Researcher: How does a small helical protein grip a surface where aromatic side chains lie among acidic ones, so that covering the greasy parts also means accommodating charge? That is the problem at this site on endoribonuclease YbeY from a Chlamydiia bacterium.

The target sequence is: MQVIVENDQHDLPIGVGSVEPLVRLVLEMEACRRDEVGIHFVTVEAISALHQEYFDDPTPTDCISFPADSPAPYRPLGDVFVCPQIALDYAREHQTDPYEEVTLYVVHGLLHLLGYGDQTEEEQTVMRQKEAEAMELLKKKKSLLQS

The starting minibinder, 77 residues long, is: MSAREELAEILFRILERRLRHGVDFARLREEASRPGGEGLVSALRRGSAAEVRRALVEDPDFARALLRAIARRRREQ

Modelled complex:
Amino acid sequence: MQVIVENDQHDLPIGVGSVEPLVRLVLEMEACRRDEVGIHFVTVEAISALHQEYFDDPTPTDCISFPADSPAPYRPLGDVFVCPQIALDYAREHQTDPYEEVTLYVVHGLLHLLGYGDQTEEEQTVMRQKEAEAMELLKKKKSLLQS
Amino acid sequence: MSAREELAEILFRILERRLRHGVDFARLREEASRPGGEGLVSALRRGSAAEVRRALVEDPDFARALLRAIARRRREQ
């Protein structure tokens, strides 16, 4: 599994070296067998542009996932786009840790790539359970995102 | 750098990575017949990275065609 990390924003400092271990733990938890995944940290303006182009909705959002599909031997899982500014805003409003919040966005995006939905109440319940499991694992392994 | 320029650079890096591994050629052919797809195929034939990047910034149909080519097709409701 190749983990591609790209940081195209400066609103929340992200130590890019903290991203790959996090991603590997979550994907191992789910027994993922894909060859590549991309994690992109972007500005609020960029994620709004992406939201508009793909969903015809310009509102900013915390993360967007694009699952890949390839019949070829090389099998990408997909790409997750995360807006750390939204995590920072949320953390300021709720007096919580922005690094824990942005970690949750990456986890949520990865779970979407793995096929977990959140449209129905039942899907939301499963998603929250998987998020909690992943966050517990990451905290135990001291693998939350950091500056 | 504008939001569209930032997005264009990100999408270009994804495209370049996928093409290097021979991924998504079937999707590229499928998108060639849809709005924006002819422009994508034409730019790839010319082989100019600068041209592809410029098209991603200036042509929303081109950007959408690229997104469809690299992403799994969404299920329609």
């Amino acid at each position: 599994m190749q983990v591609i990390v790209e940081n195209d924003q400066h609103d929340l400092p992200i130590g890019v070296g903290s991203v790959e271990p996090l991603v590997r733990l979550v994907l191992e938890m789910e027994a993922c067998r894909r060859d590549e995944v991309g994690i992109h940290f972007v500005t609020v303006e960029a994620i709004s542009a992406l939201h508009q182009e793909y969903f015809d909705d310009p509102t900013p959002t915390d993360c967007i996932s694009f699952p890949a599909d390839s019949p070829a031997p090389y099998r990408p899982l997909g790409d997750v786009f995360v807006c750390p500014q939204i995590a920072l805003d949320y953390a300021r409003e709720h007096q919580t840790d922005p690094y824990e919040e942005v970690t949750l966005y990456v986890v949520h995006g990865l779970l979407h790539l793995l096929g977990y939905g959140d449209q129905t109440e039942e899907e939301q319940t499963v998603m929250r359970q998987k998020e909690a499991e992943a966050m517990e694992l990451l905290k135990k392994k001291k693998s939350l995102l950091q500056s | 750098m504008s939001a569209r320029e930032e997005l264009a650079e990100i999408l270009f890096r994804i495209l370049e990575r996928r093409l290097r591994h021979g991924v998504d050629f079937a999707r590229l052919r499928e998108e060639a017949s849809r709005p924006g797809g002819e422009g994508l195929v034409s730019a790839l034939r010319r082989g100019s990275a600068a041209e592809v990047r410029r098209a991603l910034v200036e042509d929303p149909d081109f950007a959408r065609a690229l997104l469809r080519a690299i992403a799994r097709r969404r299920r329609e409701q």

Modeller: All the structures and binding outcomes here are computed, not measured. The binder's first helix lies across the target's strands, with arginines facing Glu6, Asp8, Glu36 and Asp79. Its fifth helix and tail meet the target's Tyr54, Phe55 and Phe66. Each variant is compared with the working design, the best one so far.

Researcher: How would swapping the binder's Asp24 to Asn, Ala71 to Ser, Arg72 to Ser and Arg75 to Glu change engagement?

Modeller: It strengthens predicted engagement, and this becomes the working design. Ser72 gives up arginine's packing on the target's Pro67, Ala68 and Asp69, but keeps the backbone hydrogen bond to Pro67 and adds another to that backbone. Ser71 only grazes the target's Phe66, where alanine packed. Asn24 removes a negative charge near the target's Asp69, and position 75 stays out of contact. No single swap can take the credit.

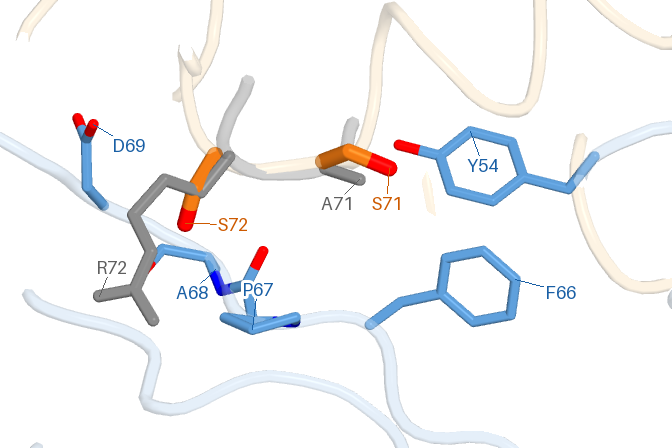
Arg72 to Ser and Ala71 to Ser near the target's Phe66 and Pro67, with old side chains gray, new ones orange and target residues blue. Here and below, any dashes link polar atoms that lie close in one sampled model; the discussion ignores those that don't recur across predictions.

Researcher: Do Leu7 to Ile, Ile14 to Asp, Arg64 to Thr and Ile70 to Leu cost us anything?

Modeller: Yes, a great deal of predicted binding, with no reliable pose left. Leu7 rests on the target's Ala49 and Leu50, and Ile14 on its His40, Asp79 and Phe81. Putting aspartate against Asp79 is a plausible culprit, though Arg64's hydrogen bond to the target's Glu53 backbone is also at stake.

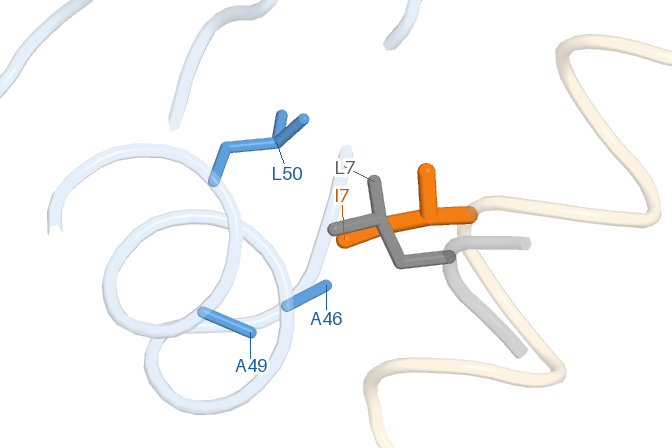
Leu7 to Ile beside the target's Ala46, Ala49 and Leu50.

Researcher: Choose one label for Gly39 to Glu, Ser42 to Glu, Arg64 to Ile and Leu67 to Phe: beneficial, detrimental or neutral.

Modeller: Beneficial, as predicted, so all four carry forward. Phe67 keeps leucine's contact with the target's Tyr54 and Phe66 and trades Leu50 and Glu53 for Phe81, plausibly suiting that aromatic cluster. Ile64 packs against the target's Glu53 and Tyr54. The pose shifts: the binder's Arg68 takes over the hydrogen bond to the Glu53 backbone, and its Arg27 pairs with the target's Asp69. Neither new glutamate makes lasting contact.

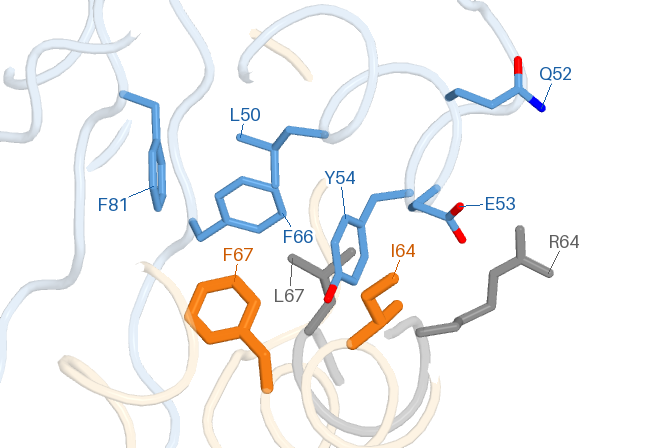
Leu67 to Phe and Arg64 to Ile among the target's Glu53, Tyr54, Phe66 and Phe81.

Researcher: What affinity change is expected from Ile14 to Asn, Ile64 to Ala, Phe67 to Leu and Arg68 to Trp?

Modeller: A large predicted decrease, with no dependable placement of the binder. The residues at 64, 67 and 68 all cover the target's Tyr54, while Ile14 lies on its Phe81. Disturbing both patches together probably removes too much nonpolar packing.

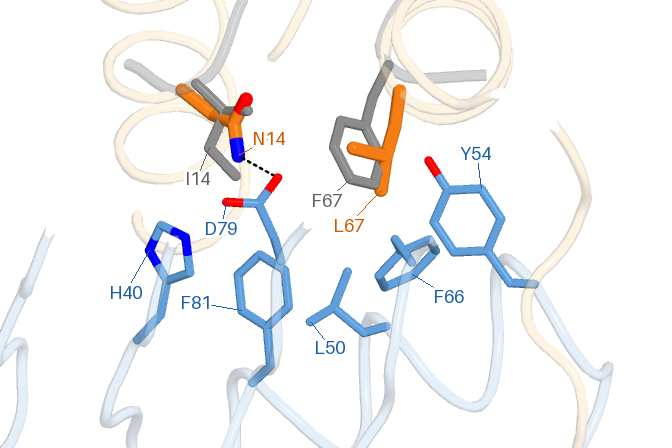
Phe67 to Leu and Ile14 to Asn near the target's His40, Tyr54, Phe66 and Phe81.

Researcher: Rate Arg13 to Glu, Asn24 to Trp, Ser72 to Trp and Gln77 to Phe.

Modeller: Very harmful, most likely. Arg13's salt bridges to the target's Glu6 and Asp8 give way to a glutamate close to Glu6, which should repel it. Gln77 hydrogen-bonds to the target's His51 and packs on its Phe55, whereas phenylalanine only skims the surface. Trp72 retains just the backbone bond to the target's Pro67, and Trp24 finds no partner, so the added bulk seems to buy nothing.

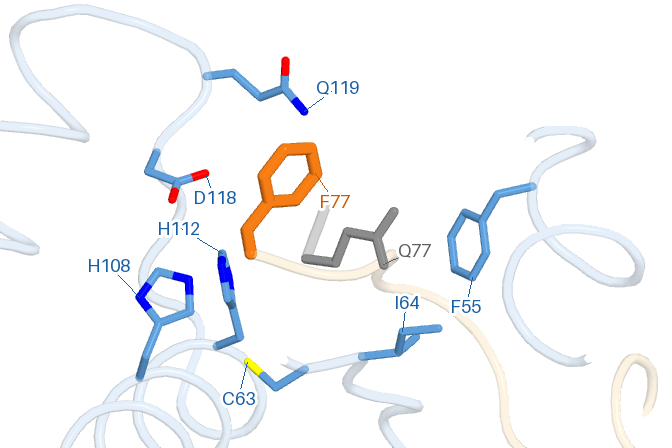
Gln77 to Phe near the target's Phe55, His112 and Gln119.

Researcher: Your verdict on Ile10 to Arg, Arg17 to Leu, Arg27 to Tyr and Arg74 to Pro: help, hindrance or neither?

Modeller: A major hindrance, by prediction. Arg10 gains a salt bridge to the target's Asp8, and Pro74 packs against its Phe55 and Phe66. But Leu17 keeps only the contact with the target's Ile4, losing the charge pairing with Glu36 and Asp79, and Tyr27 exchanges the Asp69 salt bridge for packing on Pro71. Those losses may outweigh the gains.

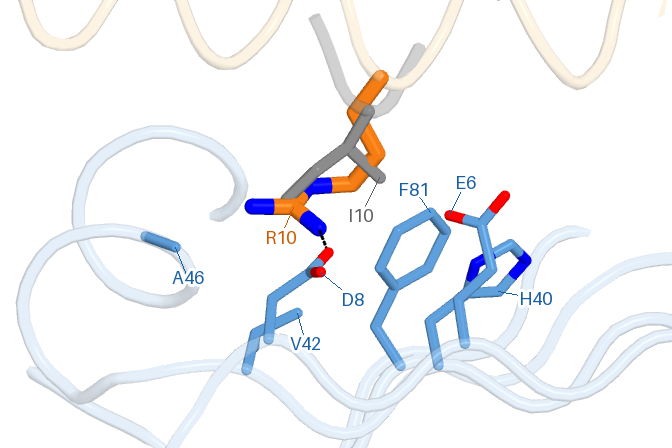
Ile10 to Arg beside the target's Glu6, Asp8 and Phe81.

Researcher: How would Arg13 to Met and Arg17 to Gln change engagement?

Modeller: They weaken it in the model. Met13 still lies against the target's Glu6, and Gln17 touches its Ile4 and hydrogen-bonds to its Gln2 and Glu36. Yet the salt bridges at both positions are gone, suggesting that neutral contacts don't replace positive charge on this acidic surface.

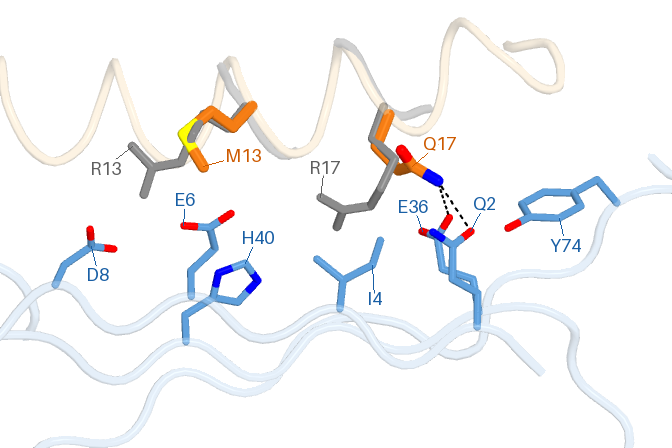
Arg17 to Gln and Arg13 to Met facing the target's Ile4, Glu6, Asp8 and Glu36.

Researcher: Is there a cost to Ile14 to Thr, Arg17 to Gln, Ala69 to Lys and Arg74 to Lys?

Modeller: Yes, predicted binding falls. Thr14 hydrogen-bonds to the target's His40 and Asp79 but lets go of Phe81. Gln17 again forfeits the salt bridges, and the binder's Arg13 loses its pairing with the target's Asp8. Lys69 and Lys74 make little or no contact. Extra packing elsewhere on the first helix apparently can't compensate.

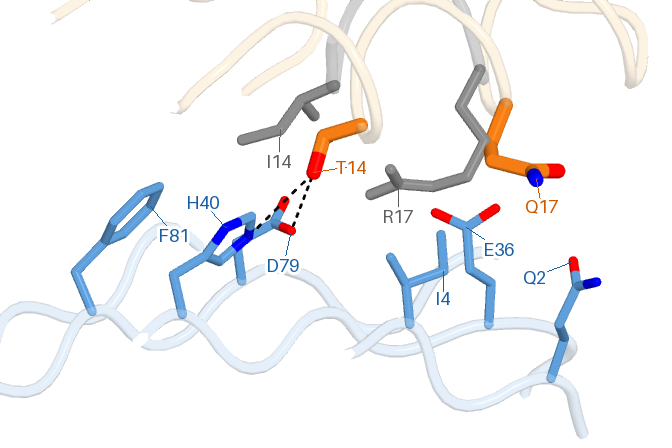
Arg17 to Gln and Ile14 to Thr near the target's Glu36, His40, Asp79 and Phe81.

Researcher: Which label fits Arg74 to Val and Gln77 to Thr?

Modeller: Detrimental, the prediction says. Position 74 only brushes the target either way. Thr77 loses glutamine's hydrogen bonds to the target's His51 and His112 and its packing on Phe55, perhaps for lack of reach. The binder's Asp61 also ends up near the target's like-charged Glu53.

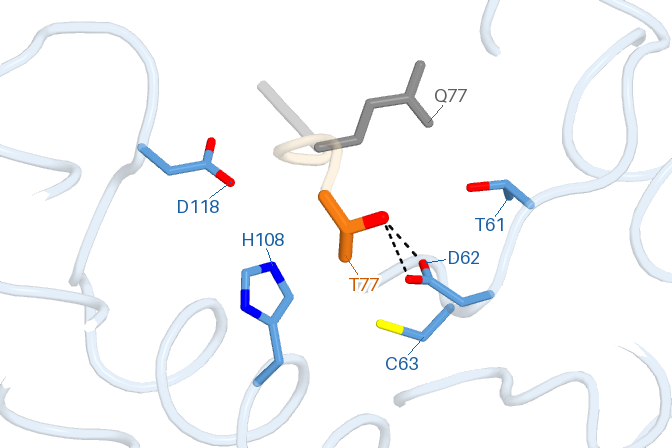
Gln77 to Thr near the target's His108 and Asp118, with the old binder laid onto the new pose.

Researcher: What should happen to affinity with Ile64 to Arg, Ser71 to Thr, Ser72 to Arg and Arg74 to Pro?

Modeller: A large decrease is predicted. Arg64 adds a salt bridge to the target's Glu53, and Thr71 and Pro74 settle against its Phe66. However, Arg72 comes close to the target's Arg34, and hydrogen bonds from binder positions 64, 68 and 72 disappear. These changes may contribute, but hardly explain so big a drop.

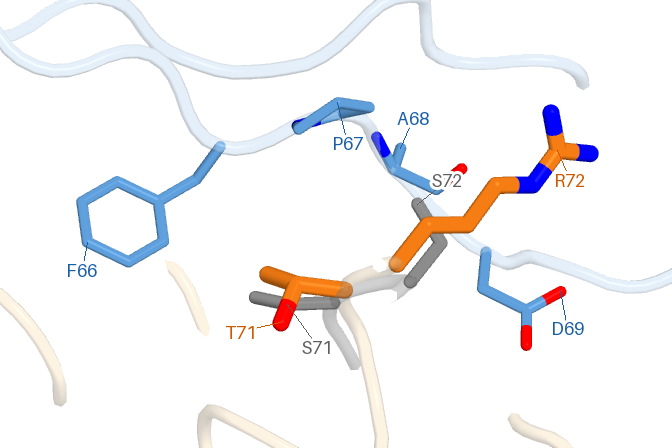
Ser72 to Arg and Ser71 to Thr along the target's Phe66, Pro67, Ala68 and Asp69.

Researcher: How do you rate Ser48 to Asp and Glu76 to Arg?

Modeller: Beneficial, most likely, and they join the working design. Position 48 has no lasting contact before or after. Arg76 leaves the target's His112, where glutamate packed, and only brushes Phe55 and Gln119. The binder's Leu11 gains packing on the target's Phe81. A positive charge might suit this acidic target, but the contacts give no clear reason.

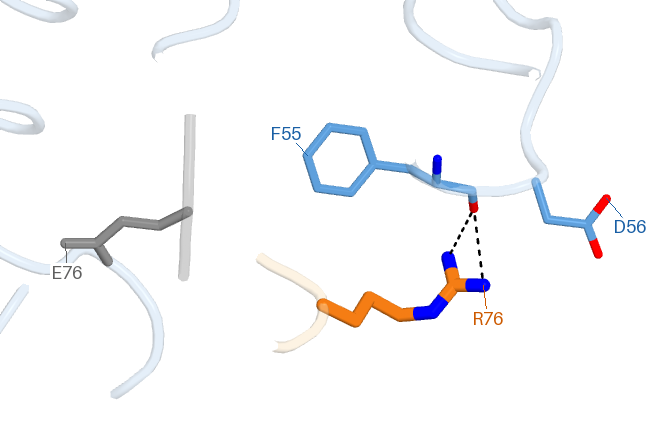
Glu76 to Arg near the target's Phe55 and Asp56, with the old binder laid onto the new pose.

Researcher: Are Ser33 to Arg and Ala50 to Glu a help, a hindrance or neither?

Modeller: Neither, really, in the prediction, so the working design stays. Neither position engages the target, with or without the new charge.

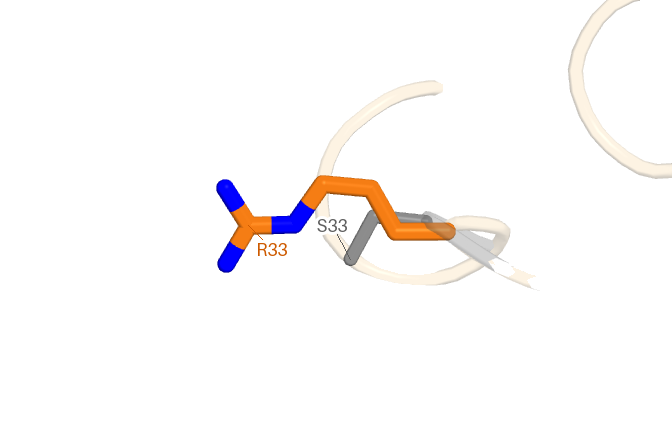
Ser33 to Arg, with no target residue close enough to draw.

Researcher: What do Ile10 to Arg, Val23 to Pro, Phe67 to Leu and Ser71 to Ala do to engagement?

Modeller: They weaken predicted engagement sharply, leaving no trustworthy pose. Ile10 lies against the target's Asp8, while Val23 and Ser71 make only glancing contacts. Losing Phe67's ring from among the target's Tyr54, Phe66 and Phe81 may matter, but leucine is tolerated there in the starting design, so the combination could be responsible.

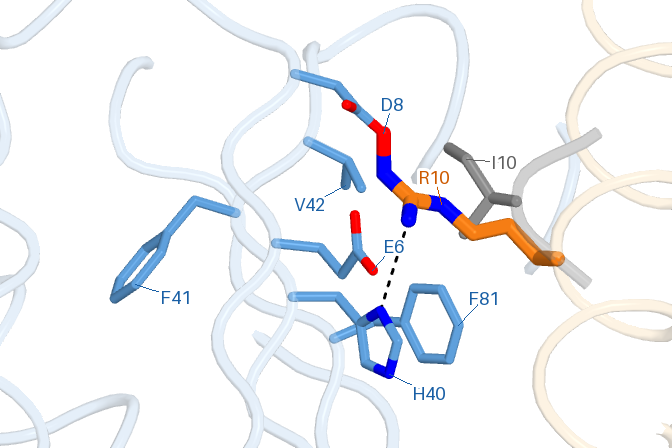
Ile10 to Arg near the target's Asp8, His40 and Phe81.

Researcher: Do we lose anything with Arg4 to Ala, Arg18 to Leu, Gly22 to Glu and Gln77 to Ser?

Modeller: Yes, predicted binding drops steeply and the pose becomes uncertain. Arg4 pairs with the target's Glu53, and Arg18 with its Glu36 and Asp79. Removing those charges while adding a glutamate probably spoils the electrostatic match. Serine may also be too short to reach the target's Phe55 as Gln77 does.

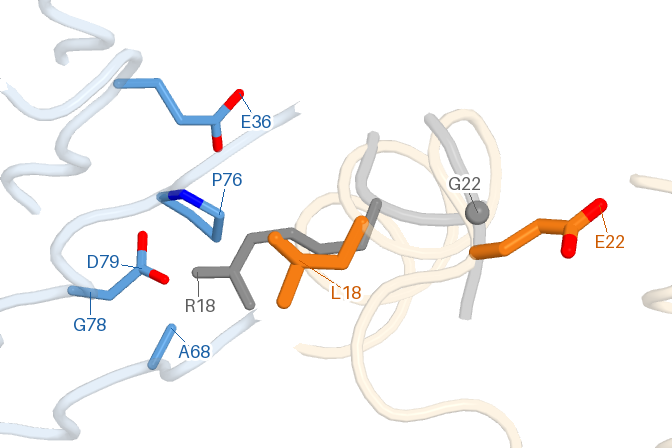
Arg18 to Leu and Gly22 to Glu near the target's Glu36, Pro76 and Asp79.

Researcher: Pick a label for Phe25 to Tyr and Ser33 to Arg.

Modeller: Neutral, as modelled, and not kept. Neither the added hydroxyl nor the arginine finds a target partner, and the original residues have none to lose.

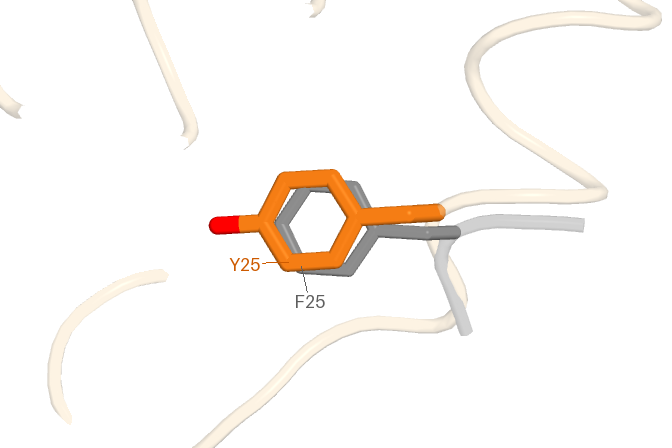
Phe25 to Tyr, with no target residue within drawing range.

Researcher: What is the expected affinity change for Ile14 to Met and His21 to Ala?

Modeller: A large predicted decrease, without a credible pose. Methionine is nonpolar but longer and unbranched, and may fit the target's His40, Asp79 and Phe81 less well than isoleucine. Alanine also removes the ring that His21 lays against the target's Tyr74. Either swap could be responsible.

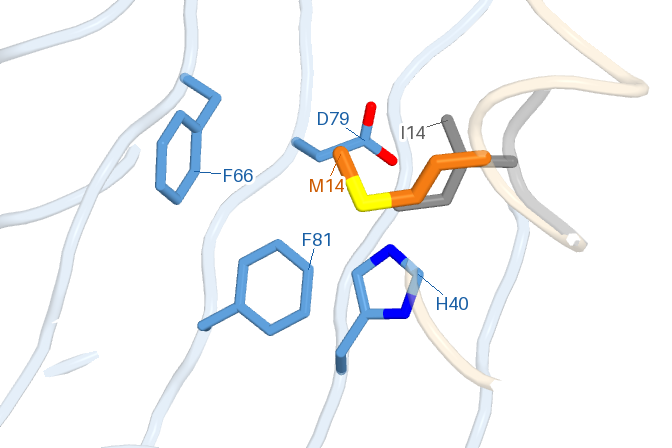
Ile14 to Met beside the target's His40, Asp79 and Phe81.

Researcher: And your rating for Arg29 to Lys and Val57 to Ala?

Modeller: Neutral, most likely, so the working design is unchanged. Both swaps are conservative, and neither position holds on to the target before or after.

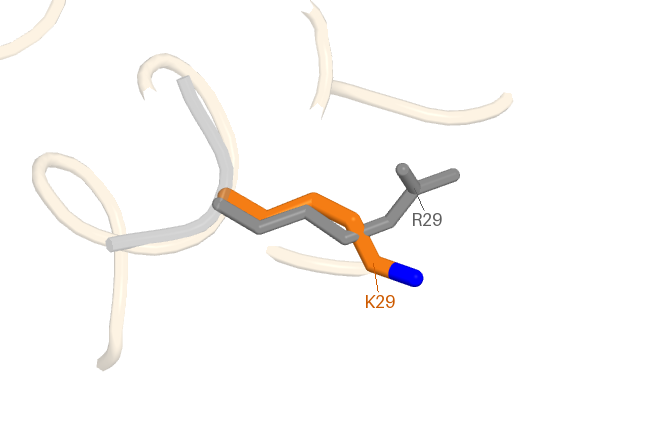
Arg29 to Lys, with no target residue near enough to show.

Researcher: Which design comes out best overall?

Modeller: The one completed by Ser48 to Asp and Glu76 to Arg. It also carries Asn24, Glu39, Glu42, Ile64, Phe67, Ser71, Ser72 and Glu75. It is predicted to bind far better than the start, with a confidently modelled interface.

Its sequence is: MSAREELAEILFRILERRLRHGVNFARLREEASRPGGEELVEALRRGDAAEVRRALVEDPDFAIALFRAISSRRERQ

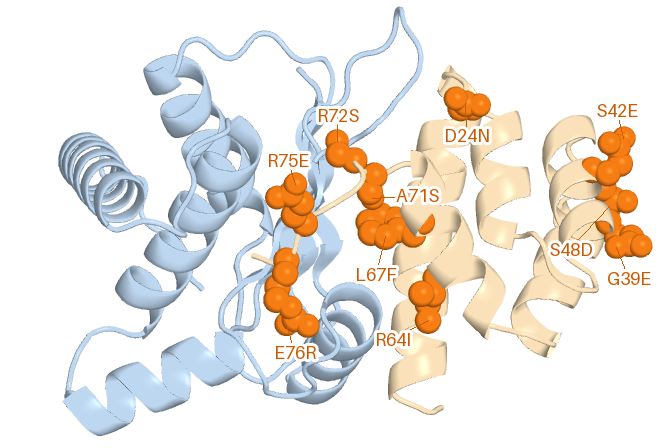
The final complex, with the target pale blue, the binder pale orange and side chains that differ from the start as orange spheres.

Researcher: So what does this target want from a binder?

Modeller: The predictions favor nonpolar packing flanked by positive charge, though grouped swaps leave individual roles inferred. They favor arginine at binder positions 13, 17 and 18 for the target's Glu6, Asp8, Glu36 and Asp79, at 4 for its Glu53, and at 27 for its Asp69. The binder's Leu11, Ile14, Ile64, Phe67 and Arg68 cover the target's Tyr54, Phe66 and Phe81, with Leu7 on the target's Leu50 and His21 on its Tyr74. In the tail, the predictions favor a small serine at 72 bonding to the target's backbone, and glutamine at 77 reaching its Phe55.

They disfavor neutral or acidic replacements for those arginines and thinning the aromatic contact. Every variant that replaces Ile14 fares worse, even with methionine, as does every one with arginine at 10 or proline at 74. The swaps at binder positions 25, 29, 33, 50 and 57, away from the interface, make little predicted difference.